Designing a nanobody against a Cardinium DUF4296 domain-containing protein

Target sequence: MKKIATILFTLLLLYWTRNAPFTTAFTSHTPMAIVNELVFVNVIRDLELLNSWLCNSYYPEATISILRRENQKKILALYQIDAQSFNQSTKYYLEDSSERALEVYRKVYQALKELSI

Starting nanobody sequence: EVQLVESGGGLVQPGGSLTLSCAASGFTFRKHNMAWYRQAPGKKRELVAGIMGVGVTIYMDSVKGRFTISRDNAKNSVYLQMNSLRAEDTAVYYCATLLFRGGEFYTVWGQGTLVTVSS

This is the structural model for those sequences.
């Protein structure tokens, strides 16, 4: 329960960062692209690590928020994922199905456990 | 056991350069985020620069353009190249990584290496 609650709390923080506007190109006939589950799990793991890292600093929240947004963009770019695809994938995996959300949670938790040793 | 060992600190004149090294052991280095923090006298410890396992780098504004973080996964080492040093960079510098155990993050710190920037 505590382990699942910790991940749920952290994923709630990711929902806040995900709520940035869909302002990608109006020229976009960008197809809806749901990111592969393994890739999505790895992105969430890396975003969790980023957030924990920034929260380990004594900077003001405004500074942390800017750093979070800027470095989230870098992480997504590394995986070749634009903000629209990430937002759509977040909806698909975490909002649209409790079963998919739980499965992603478990996989993110397991991926984080590999960083214990 | 997890160990982080810093080296390369010392006394340097303003405008000078210094390279800090951190040798890591006891965990899968290539997957872990590594960071340099510093603590100046009378101040709280602060993040200076970080490098993720996937290669993304972070810098605080006060060091952007002057400091470069890098890693060598073959040597399980992380480096901080510090150029154009200023008196305000005087601090104990700590290598750090995050571990995830029991559903929580915690930080492993090295012992620190002193950097003094003075005429």
């Amino acid at each position: 329960m505590k382990k699942i609650a910790t991940i749920l709390f952290t994923l709630l923080l990711l929902y806040w960062t995900r709520n940035a506007p869909f302002t990608t190109a109006f020229t976009s006939h960008t197809p809806m692209a749901i990111v592969n589950e393994l890739v999505f799990v790895n992105v969430i793991r890396d975003l969790e690590l980023l957030n924990s890292w920034l929260c380990n600093s004594y900077y003001p929240e405004a500074t942390i928020s800017i750093l979070r947004r800027e470095n989230q963009k870098k992480i997504l770019a590394l995986y070749q994922i634009d903000a629209q695809s990430f937002n759509q994938s977040t909806k698909y995996y975490l909002e649209d199905s409790s079963e998919r959300a739980l499965e992603v949670y478990r996989k993110v938790y397991q991926a984080l456990k590999e960083l214990s040793i | 056991e997890v160990q982080l060992v810093e080296s390369g600190g010392g006394l340097v004149q303003p405008g000078g350069s210094l390279t800090l090294s951190c040798a890591a052991s006891g965990f899968t280095f290539r997957k872990h985020n590594m960071a340099w923090y510093r603590q100046a006298p009378g101040k709280k410890r602060e993040l200076v620069a970080g490098i993720m396992g996937v290669g993304v780098t972070i810098y605080m504004d006060s060091v952007k353009g002057r400091f470069t973080i890098s890693r060598d996964n073959a040597k399980n080492s992380v480096y901080l190249q510090m150029n154009s040093l200023r008196a305000e960079d005087t601090a104990v510098y700590y290598c750090a990584t995050l571990l995830f155990r029991g559903g929580e993050f915690y930080t492993v710190w090295g012992q620190g290496t002193l950097v003094t920037v003075s005429s």

The site is mostly helical. Target L49, L50 and W53 form a hydrophobic patch bordered by polar D46, S52 and N56. The binder's CDR2 loop reaches target K74, I75 and L78, while CDR3 reaches target Y109, L112 and K113.

Every structure and binding effect described here is computed, not measured. Numbering runs sequentially along each chain, without an antibody scheme. All changes are in the binder, and each mutant is built from and compared with the parent, the best design so far.

1. How would you characterise the effect of V56I on binding? Prediction: binding is essentially unaltered. In CDR2, valine rests against target K74 and I75, and the longer isoleucine also reaches L78. The extra hydrophobic contact apparently adds little, and the parent stays.

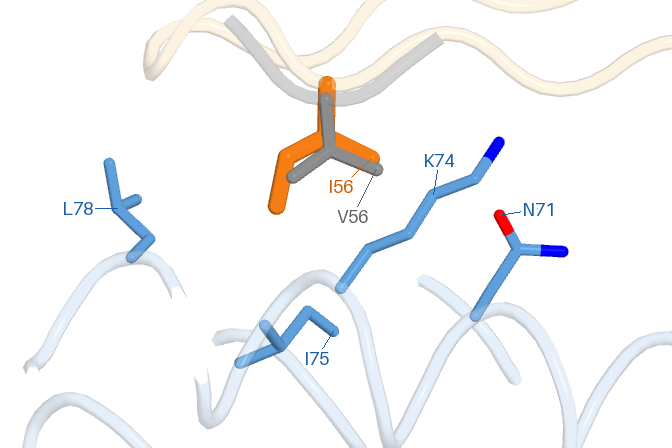
V56I is shown with the old side chain in gray, the new one in orange, and target N71, K74, I75 and L78 in blue. Only one of the repeated predictions is pictured each time, with dashes for its possible hydrogen bonds; the description keeps to bonds found in a majority of the models.

2. Is there any binding benefit from M52I with F100I? Prediction: none; the pair is a liability. In the parent, CDR2's M52 lies against target D46, W53 and I75, and CDR3's F100 against target Y109, L112 and K113. The mutant cannot be placed reliably. Branched isoleucine may replace a flexible chain or a broad ring poorly, but either change could be responsible. Both are dropped.

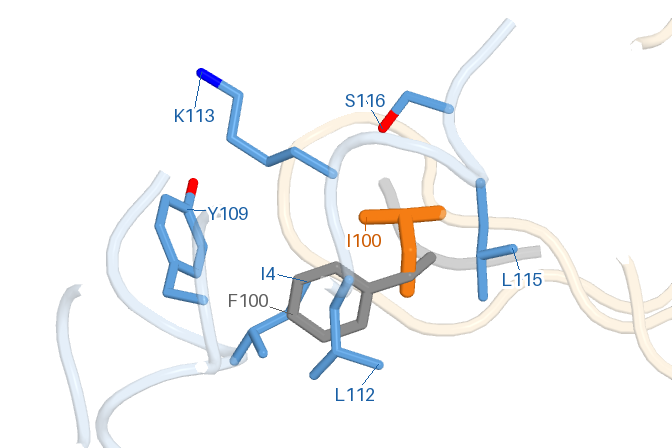
F100I is shown with target Y109, L112, K113 and S116.

3. After A35R and G102D, does the binder bind more or less avidly? Prediction: less avidly, it seems. CDR1's A35 sits against target W53, while CDR3's G102 only grazes target K3 and Y109. Arginine may be too bulky beside the tryptophan, though the mutant's pose is uncertain and the aspartate could also matter. Neither is kept.

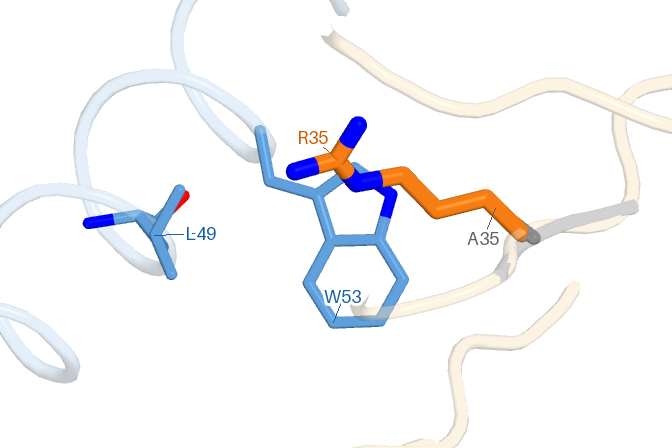
A35R, laid onto the parent's pose, is shown with target L49 and W53.

4. What effect do M34I and I58N have on binding? Prediction: binding suffers. CDR1's M34 hardly meets target W53, whereas CDR2's I58 nestles against target L50, W53 and N71. No dependable pose emerges, so the loss of hydrophobic packing at binder position 58 is only a plausible cause. The parent stands.

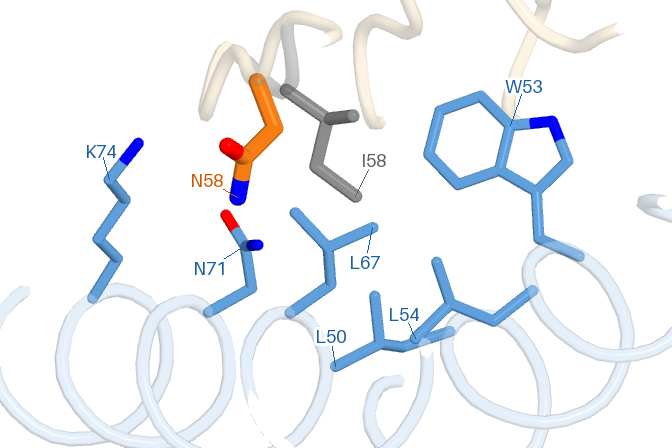
I58N, laid onto the parent's pose, is shown with target L50, W53 and N71.

5. Does G102S bring any binding benefit? Prediction: no benefit, no harm. This CDR3 glycine skims target K3 and Y109, and serine skims only Y109. Binder E104 gains contact with target M1, but these contacts appear peripheral, and glycine stays.

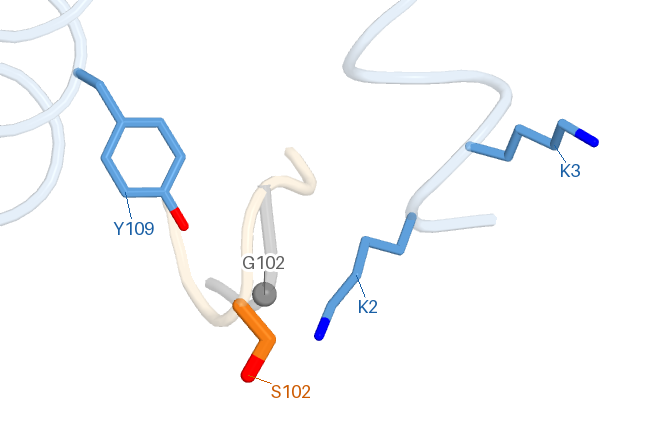
G102S is shown with target K2, K3 and Y109.

6. With L98E, is the target bound more or less avidly? Prediction: more avidly. In CDR3, leucine lies against target S52 and W53. Glutamate still rests on S52 and forms hydrogen bonds to target S52 and N56. Its carboxylate probably suits the hydroxyl and amide at this edge of the hydrophobic patch. The mutant becomes the parent.

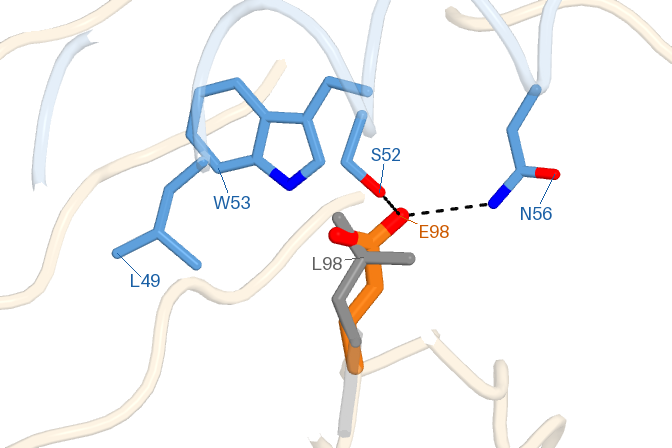
L98E is shown with target L49, S52, W53 and N56.

7. How does V54N affect binding? Prediction: binding stays about the same. This CDR2 position keeps its contact with target L78, and asparagine adds a hydrogen bond to target D46. The bond may only repay the cost of taking polar groups out of water. The parent is retained.

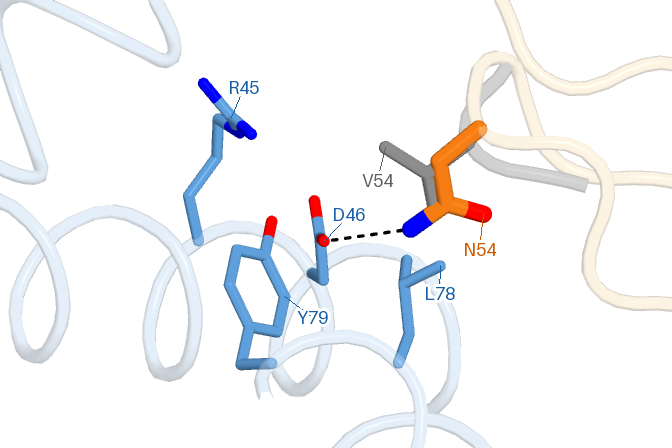
V54N is shown with target R45, D46, L78 and Y79.

8. Is anything gained from N33S with I51F? Prediction: yes, a large binding benefit. In CDR1, asparagine leans on target W53, whereas the smaller serine meets target L49. CDR2 position 51 only brushes W53 before and after. In the binder's framework, Y37 gains a hydrogen bond to target N56, and R45 bonds to that residue's backbone and meets target Y58. Meanwhile, binder V54 loses target L78, and binder V56 and T57 lose target K74. This suggests that the nanobody settles differently, though neither change can be credited alone. Both are carried forward.

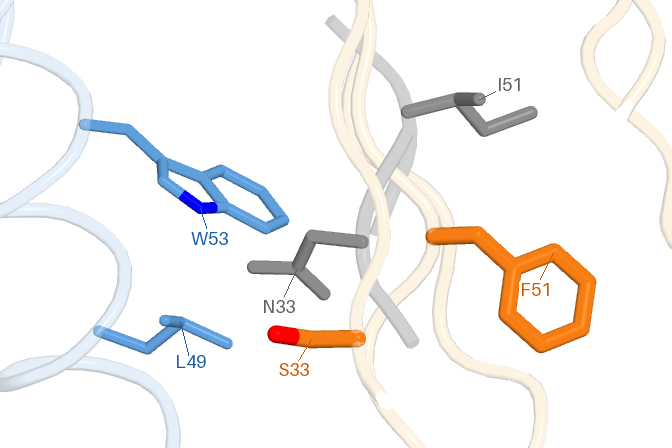
N33S and I51F are shown with target L49 and W53.

9. After V54S and E98L, is binding more or less avid? Prediction: apparently neither. Binder V54 has no stable contact, while serine hydrogen-bonds to target D46. Leucine at binder position 98 lies against target L49, S52 and W53 but gives up glutamate's bonds to S52 and N56. Binder Y37 also loses its bond to N56, while binder S33 and I58 gain contact with W53. Gains and losses may cancel, and the parent stays.

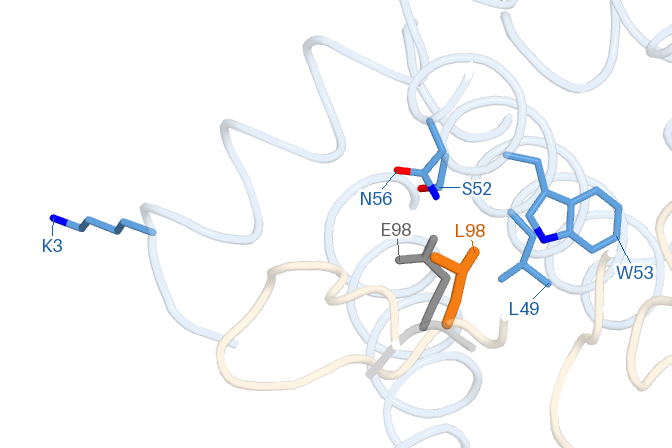
E98L is shown with target L49, S52, W53 and N56.

10. How would you characterise the effect of A35F with E104Q? Prediction: binding suffers badly. Binder A35 adjoins target W53, and CDR3's E104 scarcely reaches target I4. The mutant has no trustworthy pose. As with arginine, crowding at binder position 35 is a reasonable guess, although neither bulky residue is tested alone. Both changes are discarded.

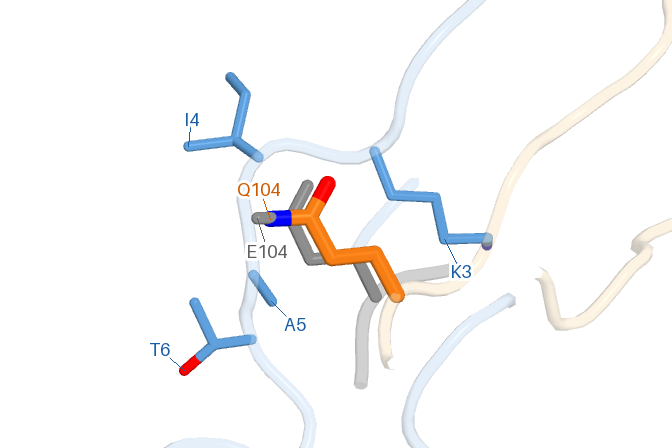
E104Q is shown with target K3, I4, A5 and T6.

11. Do H32F and S33L offer any binding benefit? Prediction: none; they are a serious liability. CDR1's H32 touches target S116 and I117 and hydrogen-bonds to the I117 backbone. Phenylalanine's ring cannot make that bond and finds no lasting contact. Binder L33 keeps target L49 and adds L115, but bonds from binder Y37 to target N56 and from the binder's Y59 backbone to target K74 disappear. Lost polar anchoring and added bulk may both contribute. The parent stands.

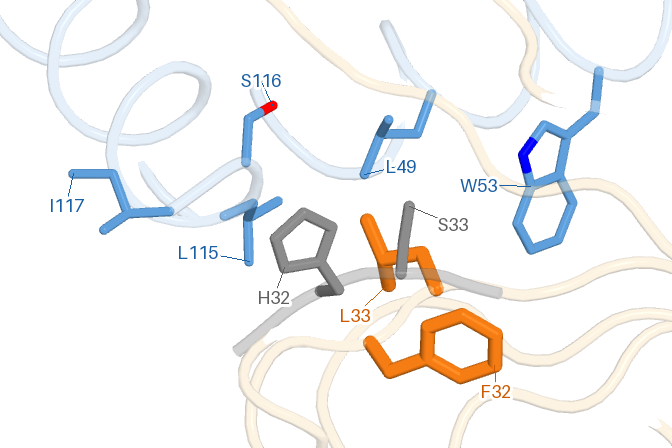
H32F and S33L are shown with target L49, W53, L115, S116 and I117.

12. After S33N and F100L, does the binder hold more or less avidly? Prediction: far less avidly, it seems. In the parent, S33 meets target L49, and F100 covers target Y109, L112 and K113 while its backbone bonds to S116. The mutant's placement is unresolved. Losing the ring, restoring the larger asparagine, or both could explain the result. Neither change is kept.

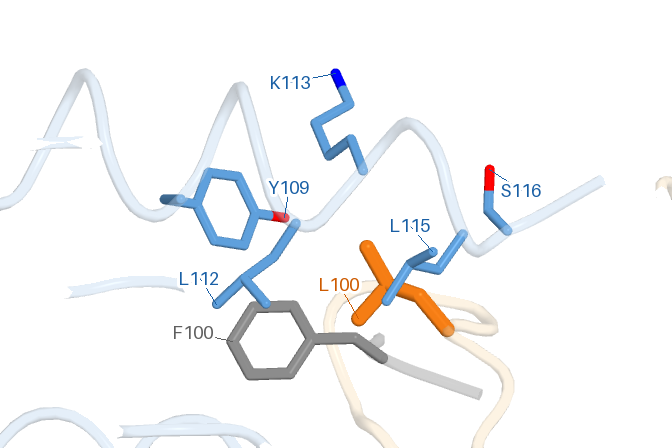
F100L is shown with target Y109, L112, K113 and S116.

13. What do K31V and Y106W do to binding? Prediction: binding is much as before. CDR1's K31 now only grazes target E114 and L115, and valine makes no persistent contact. Nor does either aromatic residue at CDR3 position 106. Both positions seem to contribute little in this pose, and the parent remains.

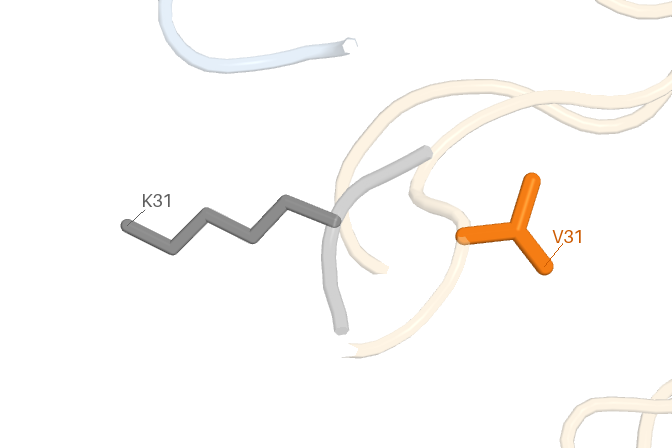
K31V is shown with the old binder laid onto the new pose and no target residue close enough to draw.

14. Is there any binding benefit from T28I with F105R? Prediction: none; the pair does considerable harm. In CDR1, isoleucine turns a glancing contact with target I117 into packing and a backbone hydrogen bond. CDR3's F105 spans target E48, L49, S52 and L112. Arginine forms a salt bridge with E48 and keeps S52 but leaves both leucines, and binder E98 loses target W53. The new contacts probably cannot replace the ring's hydrophobic cover. Both changes are dropped.

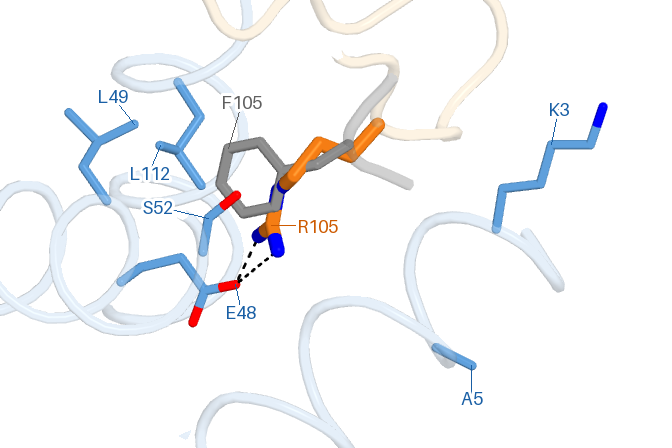
F105R is shown with target E48, L49, S52 and L112.

15. With E98G and L99R, is the target bound more or less avidly? Prediction: much less avidly. Binder E98 touches target L49 and W53 and bonds to S52 and N56, whereas glycine merely brushes target S116. Its CDR3 neighbour contacts S116 as either leucine or arginine. Binder F27 gains target I117, but binder F105 loses target L112 and binder Y59 its backbone bond to target K74. Removing the glutamate side chain is the likelier cause, though it is not isolated. The parent stays.

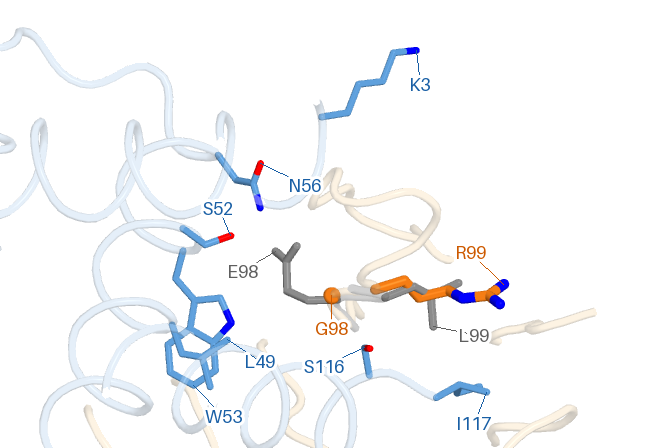
E98G and L99R are shown with target L49, S52, W53, N56 and S116.

16. How do F29D and V54N affect binding? Prediction: binding improves. Neither original residue holds a stable contact. In CDR1, D29 now rests against target I117, with a hydrogen bond between their backbones, while binder N54 bonds to target D46 and Y79. Binder I58 gains target W53, and binder M52 loses target I75. V54N alone is neutral in an earlier parent, so the gain may come from D29, from asparagine's altered surroundings, or both. This mutant becomes the parent.

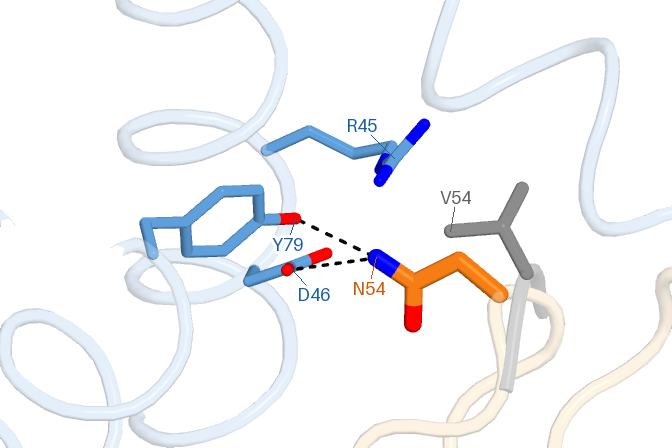
V54N is shown with target R45, D46 and Y79.

17. Does V56I benefit binding in this parent? Prediction: no benefit and no harm. Valine and isoleucine both rest against target L78, so the extra carbon finds no new partner. Valine stays.

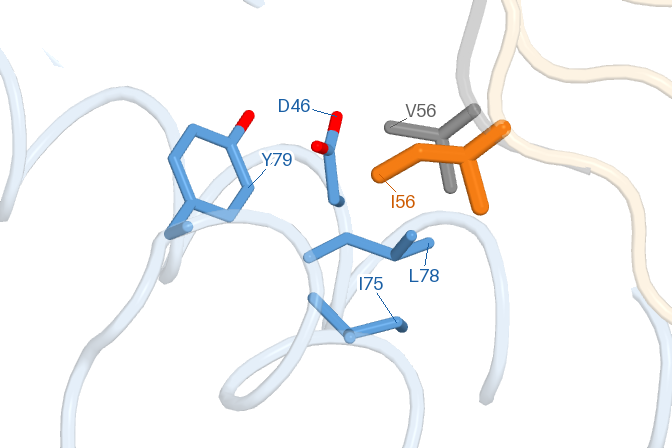
V56I is shown with target D46, I75, L78 and Y79.

The best design overall carries F29D, N33S, I51F, V54N and L98E. It is predicted to bind far better than the starting nanobody, and its interface is modelled with confidence.

Final sequence: EVQLVESGGGLVQPGGSLTLSCAASGFTDRKHSMAWYRQAPGKKRELVAGFMGNGVTIYMDSVKGRFTISRDNAKNSVYLQMNSLRAEDTAVYYCATELFRGGEFYTVWGQGTLVTVSS

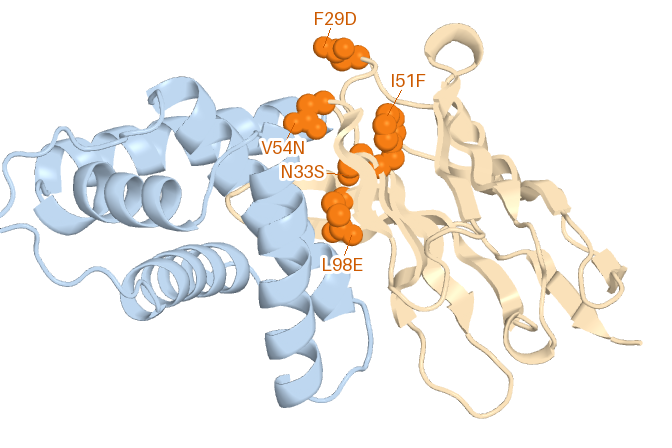
The final complex is shown with the target in pale blue, the binder in pale orange, and side chains that differ from the start as orange spheres.

Against this target, the predictions favor a hydrophobic centre with polar partners around it. Binder M52 and I58 supply nonpolar packing around target W53. Aromatic rings appear best at binder position 100, against target Y109, L112 and K113, and at position 105, across target L49 and L112. Small residues, serine and alanine, are favored at binder positions 33 and 35.

At the polar edge, glutamate at binder position 98, bonding to target S52 and N56, is the only change predicted to help when tested alone, although leucine does about as well when paired with binder S54. Binder D29 and N54 are favored together, and the binder's framework adds hydrogen bonds to target N56 through Y37 and R45.

The predictions argue against bulk at binder positions 33 and 35, losing the ring at 100 or 105, phenylalanine at 32, asparagine at 58 and glycine at 98. Each warning comes from paired changes, so the blame is inferred. The changes tried at binder positions 31, 56, 102 and 106 make little predicted difference, even when they add a contact.